# Mutating a minibinder against a bacterial DUF4160 protein

The starting design was a 70-residue minibinder that rested two helices and their connecting loop against a bacterial DUF4160 domain-containing protein. All structures and outcomes here are computational predictions, untested by experiment.

Target sequence: MPKIYEYLGLILFFYSNEHEPIHIHAKYQGKESKAEIHMLSGRIQKIVIKDKGTGLDSKKRKEFEEFVNAYAEDIVNKWVDYFVKKKHISPQIINQKVKNVRIISG

Starting binder sequence: NDYFEGLREALQKDLISASIAEYLLEKLKEEYKKAKASGDQAGDEEYDREYMRVVKALKDFIAKKEKEES

In silico complex, binder last:
Amino acid sequence: MPKIYEYLGLILFFYSNEHEPIHIHAKYQGKESKAEIHMLSGRIQKIVIKDKGTGLDSKKRKEFEEFVNAYAEDIVNKWVDYFVKKKHISPQIINQKVKNVRIISG
Amino acid sequence: NDYFEGLREALQKDLISASIAEYLLEKLKEEYKKAKASGDQAGDEEYDREYMRVVKALKDFIAKKEKEES
């Protein structure tokens, strides 16, 4: 279970055995949500946030969504590095709020 | 070559979708274009050859998937 980022206290990671569309998971204080990155025609089509159980609280869920929207391409690149290129991923620590949130409507 | 072997294995084992392969192709083209425009990789023949190999592998995979629509 490789940790990929730490963002404002959120731990973002991949599960080692996923083969579905790209999923990045976020954990905070024992609560978990995930983001599905949907691809169409070589482009990021949309990002869908789904909760595991009750999921992240609303503040952390919003921070997670903002991060994934801003880092979507980097997340896809890290997924490829891990699952396709078989590279080790060192976690990236981000202690500042992301600035440019793309509007991705589903 | 380790990257190319990993890619070949992923394509052979159906570990990535056509949509992800299309993303990789588009991203690779954009990065190549950017590297040439900025001069970072200008004149690097090994970079050009590696780029061409990966593009071909991805295009072949995408074309194969398009023909498998039953």

In binder helix 1, Y3 lay against target K85 and L7 against target V84, while loop residue I16 met target W79. Along helix 2, S19, I20 and L24 contacted target M39, I22 and V80, respectively. Binder E22 touched target S41 and hydrogen-bonded to the target G42 backbone, and Y23 covered target M39, G42 and V76. All mutations were in the binder.

## Step 1: I16A+Y23W

I16A+Y23W had no clear effect on predicted binding, and the starting design remained the current lead. The mutations trimmed the side chain facing target W79 and enlarged the ring over target M39, but the variant could not be placed reliably.

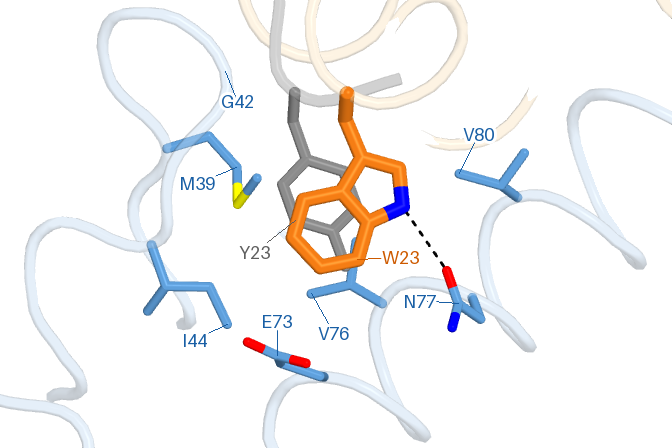
Y23W near target M39, V76 and N77, with the old side chain gray, the new one orange and target residues blue. Here and below, any dashes link polar atoms that lie close in one sampled model; a bond that most other predictions lack is treated as absent in the text.

## Step 2: E9K+E22M

With E9K+E22M, computed binding was flat, and neither mutation was kept. Binder position 9 gave up a marginal contact with target K86. M22 still touched target S41 but lacked the glutamate's hydrogen bond, suggesting that this bond was dispensable.

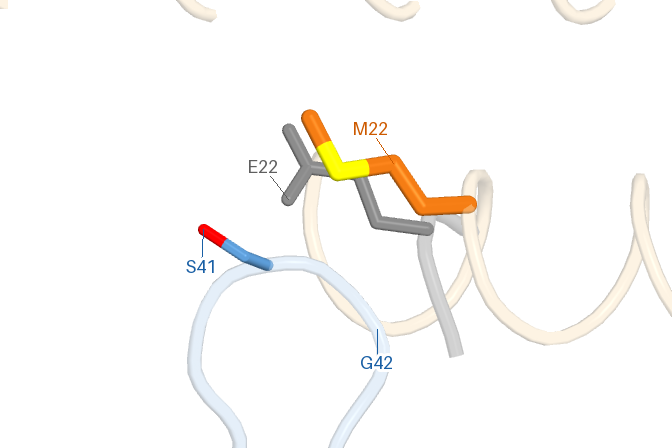
E22M beside target S41 and G42.

## Step 3: I16V+S19F+E22N

The modelled I16V+S19F+E22N variant seemed a weaker binder than the current lead. Its position on the target was uncertain. Replacing a small serine with phenylalanine may have crowded target M39, although the shorter side chains at binder positions 16 and 22 could also have mattered.

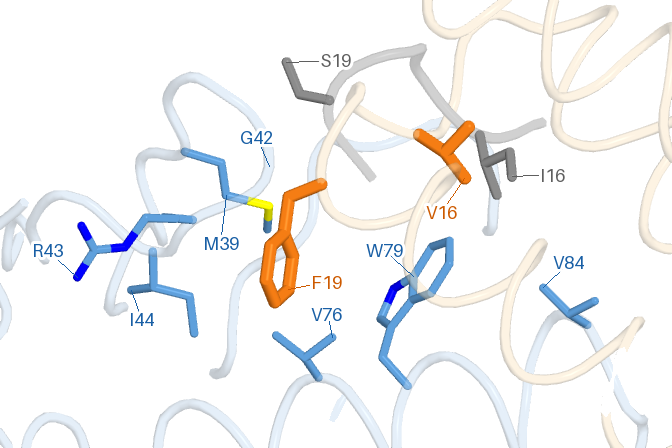
S19F and I16V with target M39, G42, W79 and V84.

## Step 4: I20W+K27L

In silico, the affinity of I20W+K27L declined relative to the current lead. Binder I20 had contacted target I22, whereas K27 had only grazed target N77. Tryptophan may have been too bulky, but no dependable pose was available to show this.

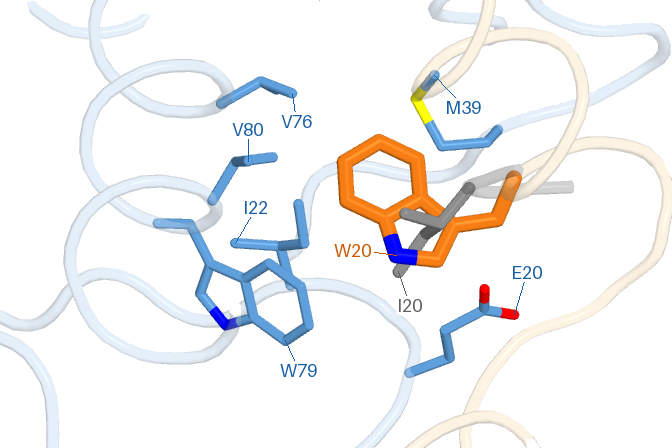
I20W among target E20, I22, M39 and W79.

## Step 5: I20V+Y23F+L24V

I20V+Y23F+L24V was predicted to bind about as well as the current lead and was set aside. Binder position 20 traded target I22 for E20 and M39, F23 additionally reached target E73 and N77, and V24 stayed on target V80. This face apparently tolerated modest hydrophobic substitutions.

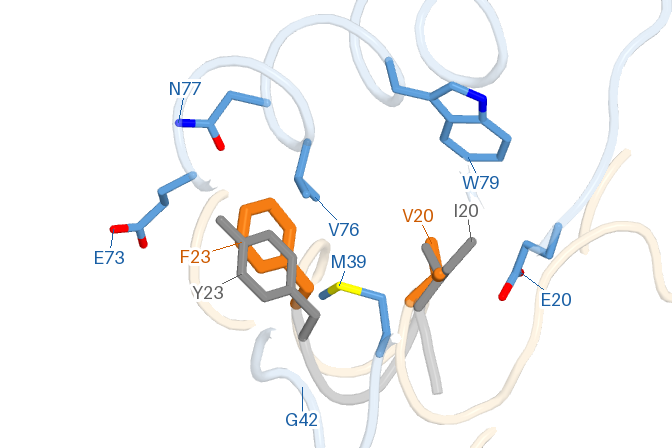
Y23F and I20V with target E20, M39, E73 and N77.

## Step 6: L7I+E22S

The predicted effect of L7I+E22S was neutral, leaving the current lead unchanged. Binder I7 only brushed target V84, and S22 retained just a faint contact with target G42. Losing the glutamate's hydrogen bond again appeared tolerable.

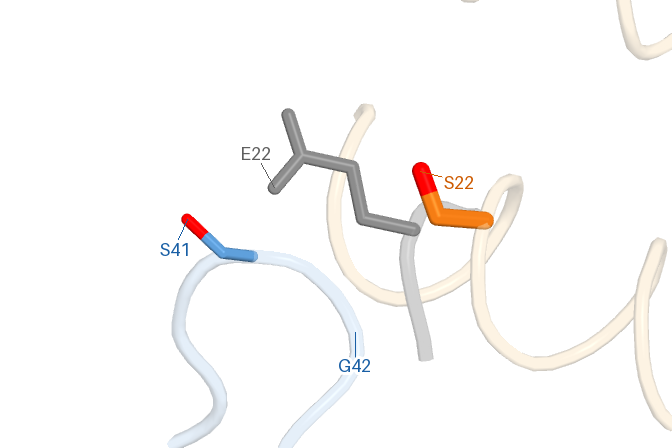
E22S next to target S41 and G42.

## Step 7: Y3P+Y23W

With Y3P+Y23W, computed binding went up, and the variant became the current lead. Binder W23 spread across target M39, I44, E73, V76 and N77 and hydrogen-bonded to N77. Meanwhile, position 3 released target K85, and I20 left target I22. The indole's broad surface and NH donor plausibly suited this patch, but Y23W had brought no gain alongside I16A, so it could not be credited alone.

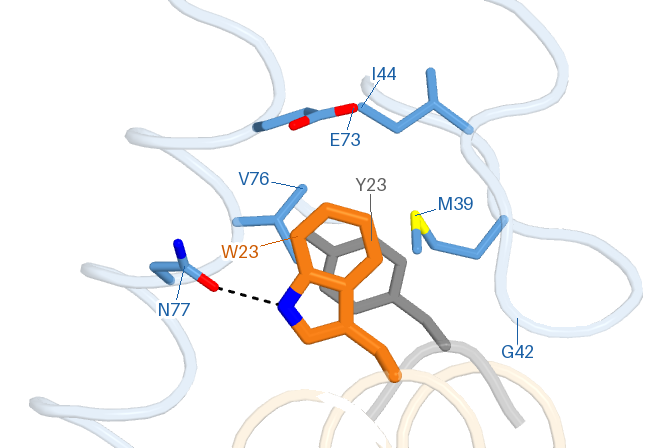
Y23W with target M39, I44, E73, V76 and N77.

## Step 8: L7W+W23H

Modelled with the target, L7W+W23H appeared to bind more weakly than the current lead. No trustworthy arrangement emerged. The smaller, more polar histidine may have covered target M39, I44 and V76 poorly, or binder W7 may have crowded target V84.

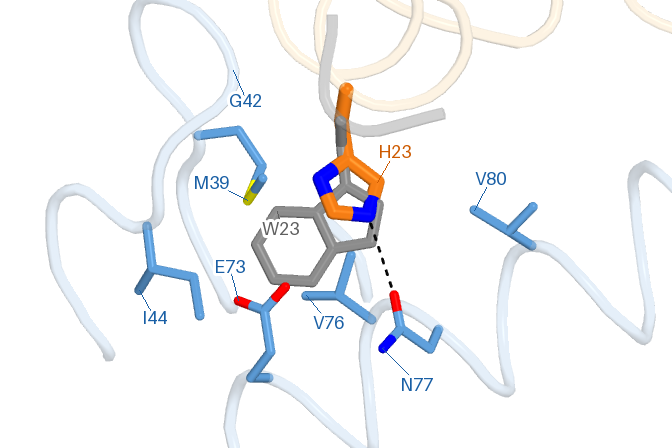
W23H near target M39, I44, V76 and N77.

## Step 9: G6N+E22M

The computed affinity of G6N+E22M improved on the current lead, and both mutations were carried forward. Where glycine had skimmed target V84, binder N6 lay against target K85 and K86 and hydrogen-bonded to the K85 backbone. M22 exchanged a hydrogen bond for packing against target G42, keeping its contact with S41. The asparagine's amide offered a plausible explanation, though neither mutation was tested alone.

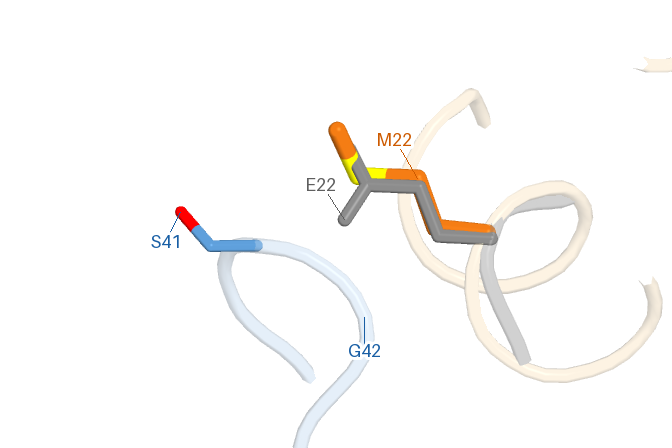
E22M alongside target S41 and G42.

## Step 10: S17R+L24D

S17R+L24D was predicted to bind far worse than the current lead. The complex was too uncertain to assign new contacts. Binder S17 had hydrogen-bonded to target E20 through both backbone and side chain, a geometry that arginine might not preserve despite its complementary charge. Aspartate was also probably a poor partner for the nonpolar target V80.

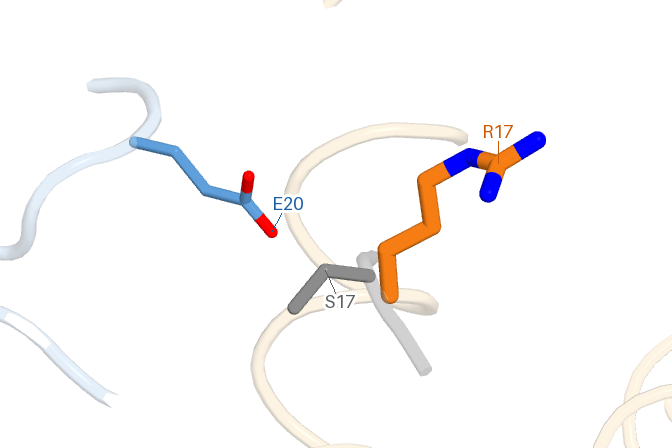
S17R with target E20.

## Step 11: N6S+I16V

N6S+I16V had an unfavorable effect on predicted binding and was dropped. Binder S6 still touched target K85 and K86 but lacked the backbone hydrogen bond, perhaps because serine was too short. V16 settled against target V84, which I16 had only grazed.

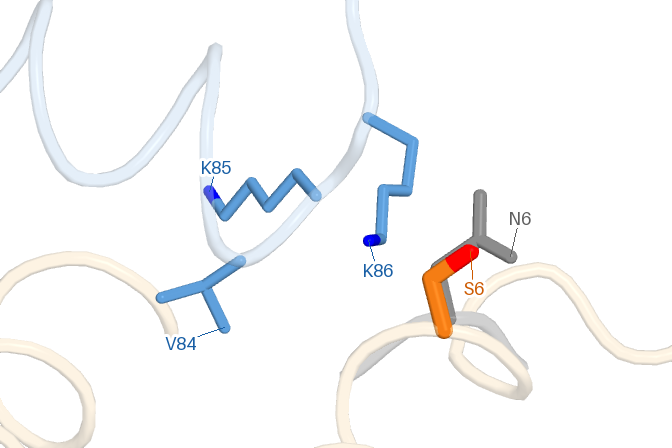
N6S near target V84, K85 and K86.

## Step 12: P3Q+E31D

For P3Q+E31D, computed binding was level, and the current lead stood. Binder P3 by then contacted target K85 and K87, of which Q3 kept only K87. D31, like E31, made little contact with target K85. Proline therefore did not seem essential.

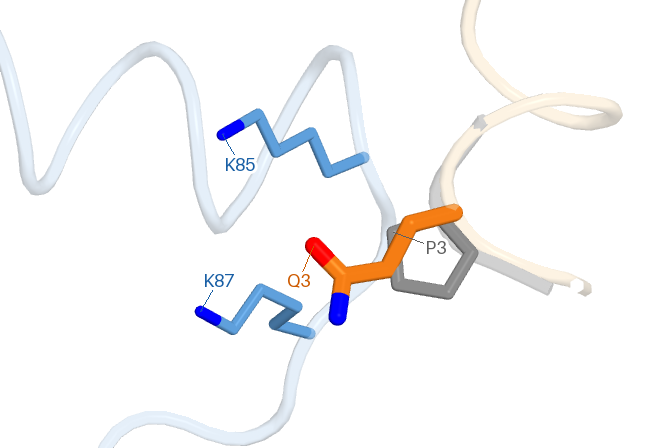
P3Q beside target K85 and K87.

## Step 13: N1Q+L7I+L24V

The modelled N1Q+L7I+L24V variant seemed a far stronger binder and became the current lead. Binder position 7 moved from target V84 to K85, V24 retained target V80, and position 1 had no stable contact before or after. These small changes did not explain the large gain. L7I and L24V had each appeared in neutral variants, so context may have mattered.

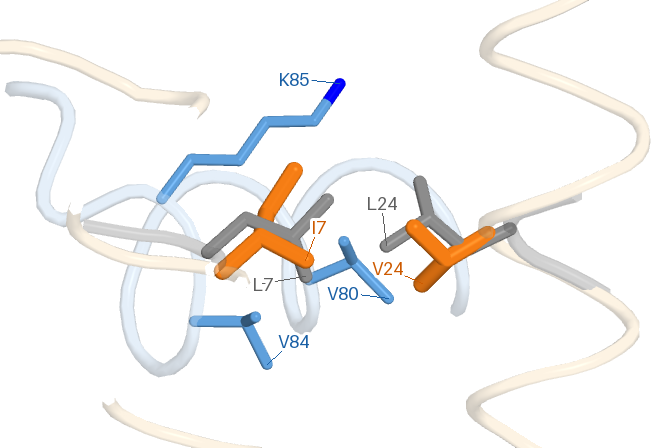
L24V and L7I with target V80, V84 and K85.

## Step 14: I20V+E26R

In silico, the affinity of I20V+E26R was on par with the current lead, which was retained. Binder V20 kept target E20 but lost M39, while I16 regained target W79. Unlike E26, R26 reached the target, hydrogen-bonding to its G42 backbone and lying against its R43. Repulsion between the two arginines may have offset the new bond.

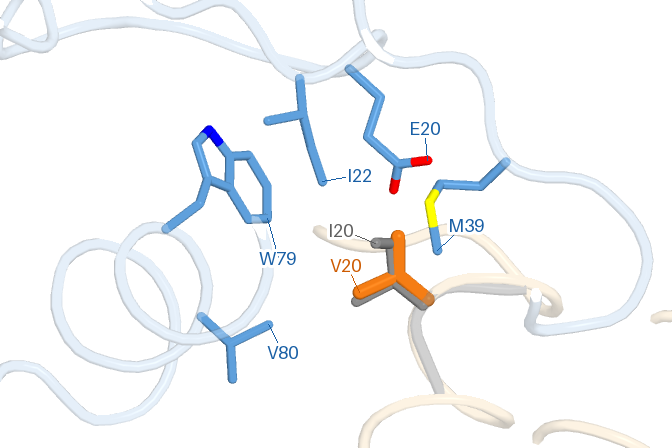
I20V among target E20, M39 and W79.

## Step 15: I20V+Q41K

I20V+Q41K was expected to bind about as well as the current lead and was not adopted. Binder position 41 made no lasting contact in either form. Again V20 lost target M39 as I16 gained target W79, possibly an even trade.

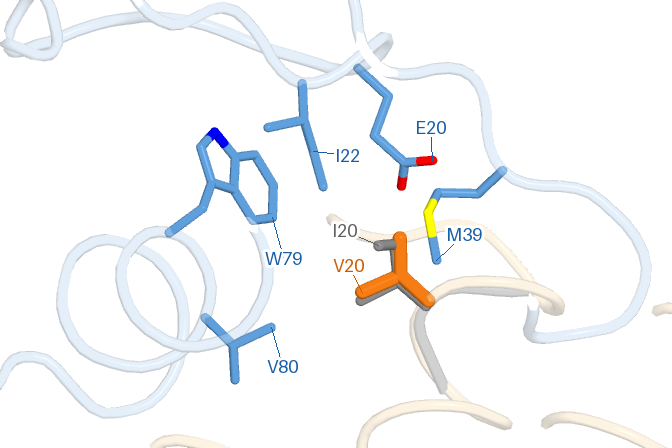
I20V near target E20, I22, M39 and W79.

## Step 16: N6E+S17L

The predicted effect of N6E+S17L was strongly unfavorable. Binder E6 disengaged from target K85 and K86, and L17 scarcely reached target E20, so both positions lost their hydrogen bonds. The binder shifted, with P3, I7 and I20 also losing contacts. A new salt bridge from K27 to target E73, and packing of V54 and F61 against target K85 and F83, apparently did not compensate.

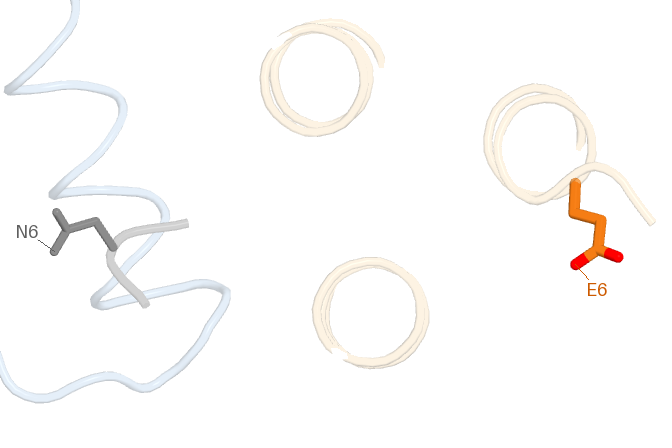
N6E with the old binder laid onto the new pose and no target residue close enough to draw.

## Step 17: N6G+W23Y

With N6G+W23Y, computed binding went down, and the current lead was kept. Restoring these starting residues removed the hydrogen bonds to target K85 and N77, a likely cause. Binder Y23 reached target V80 but not I44, P3 left target K85, and M22 left target G42, although K27 gained a salt bridge to target E73.

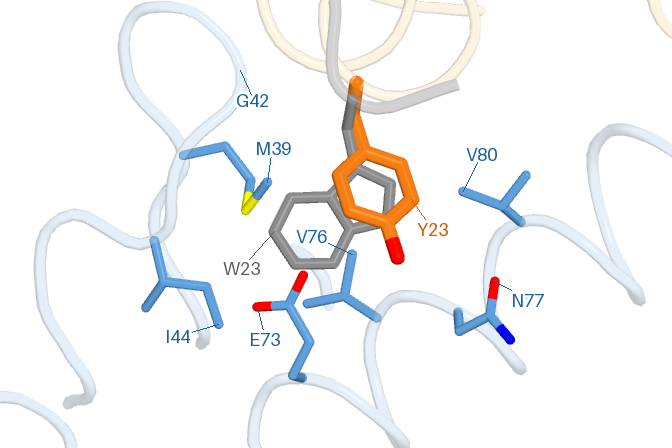
W23Y with target M39, I44, V76, N77 and V80.

## N1Q+Y3P+G6N+L7I+E22M+Y23W+L24V

The best design came from step 13 and included the mutations of steps 7 and 9. It was predicted to bind far better than the start, with a confidently modelled interface.

Final binder sequence: QDPFENIREALQKDLISASIAMWVLEKLKEEYKKAKASGDQAGDEEYDREYMRVVKALKDFIAKKEKEES

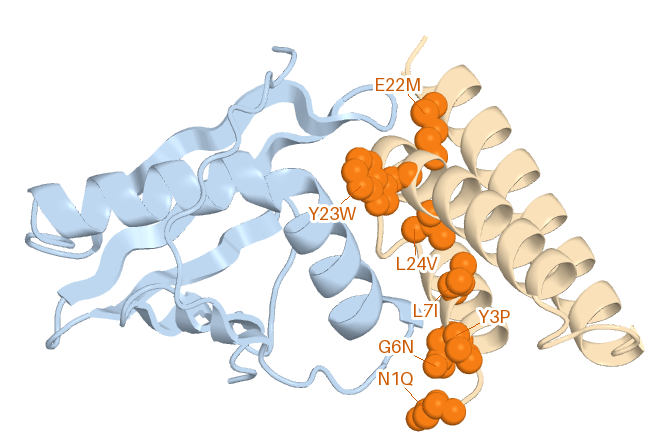
The whole final complex, with the target pale blue, the binder pale orange and side chains that differ from the start as orange spheres.

For this target, the predictions favored a hydrophobic helix face held between compact polar anchors. The anchors were binder N6, bonded to the target K85 backbone, and S17, bonded to target E20. Between them, tryptophan at position 23 covered target M39, I44 and V76 and bonded to N77, while a small serine at 19 bonded to the target S41 and G42 backbone. Moderately sized nonpolar side chains completed the face: isoleucine or valine at 20, methionine at 22, and valine at 24 against target V80. Binder P3 and I7 flanked target K85, which also formed a salt bridge with E31.

The predictions disfavored variants that replaced either anchor, put bulky aromatics at binder positions 7, 19 or 20, shrank W23, or placed an acid at 24. Because mutations always came in combination, each of these preferences remains an inference.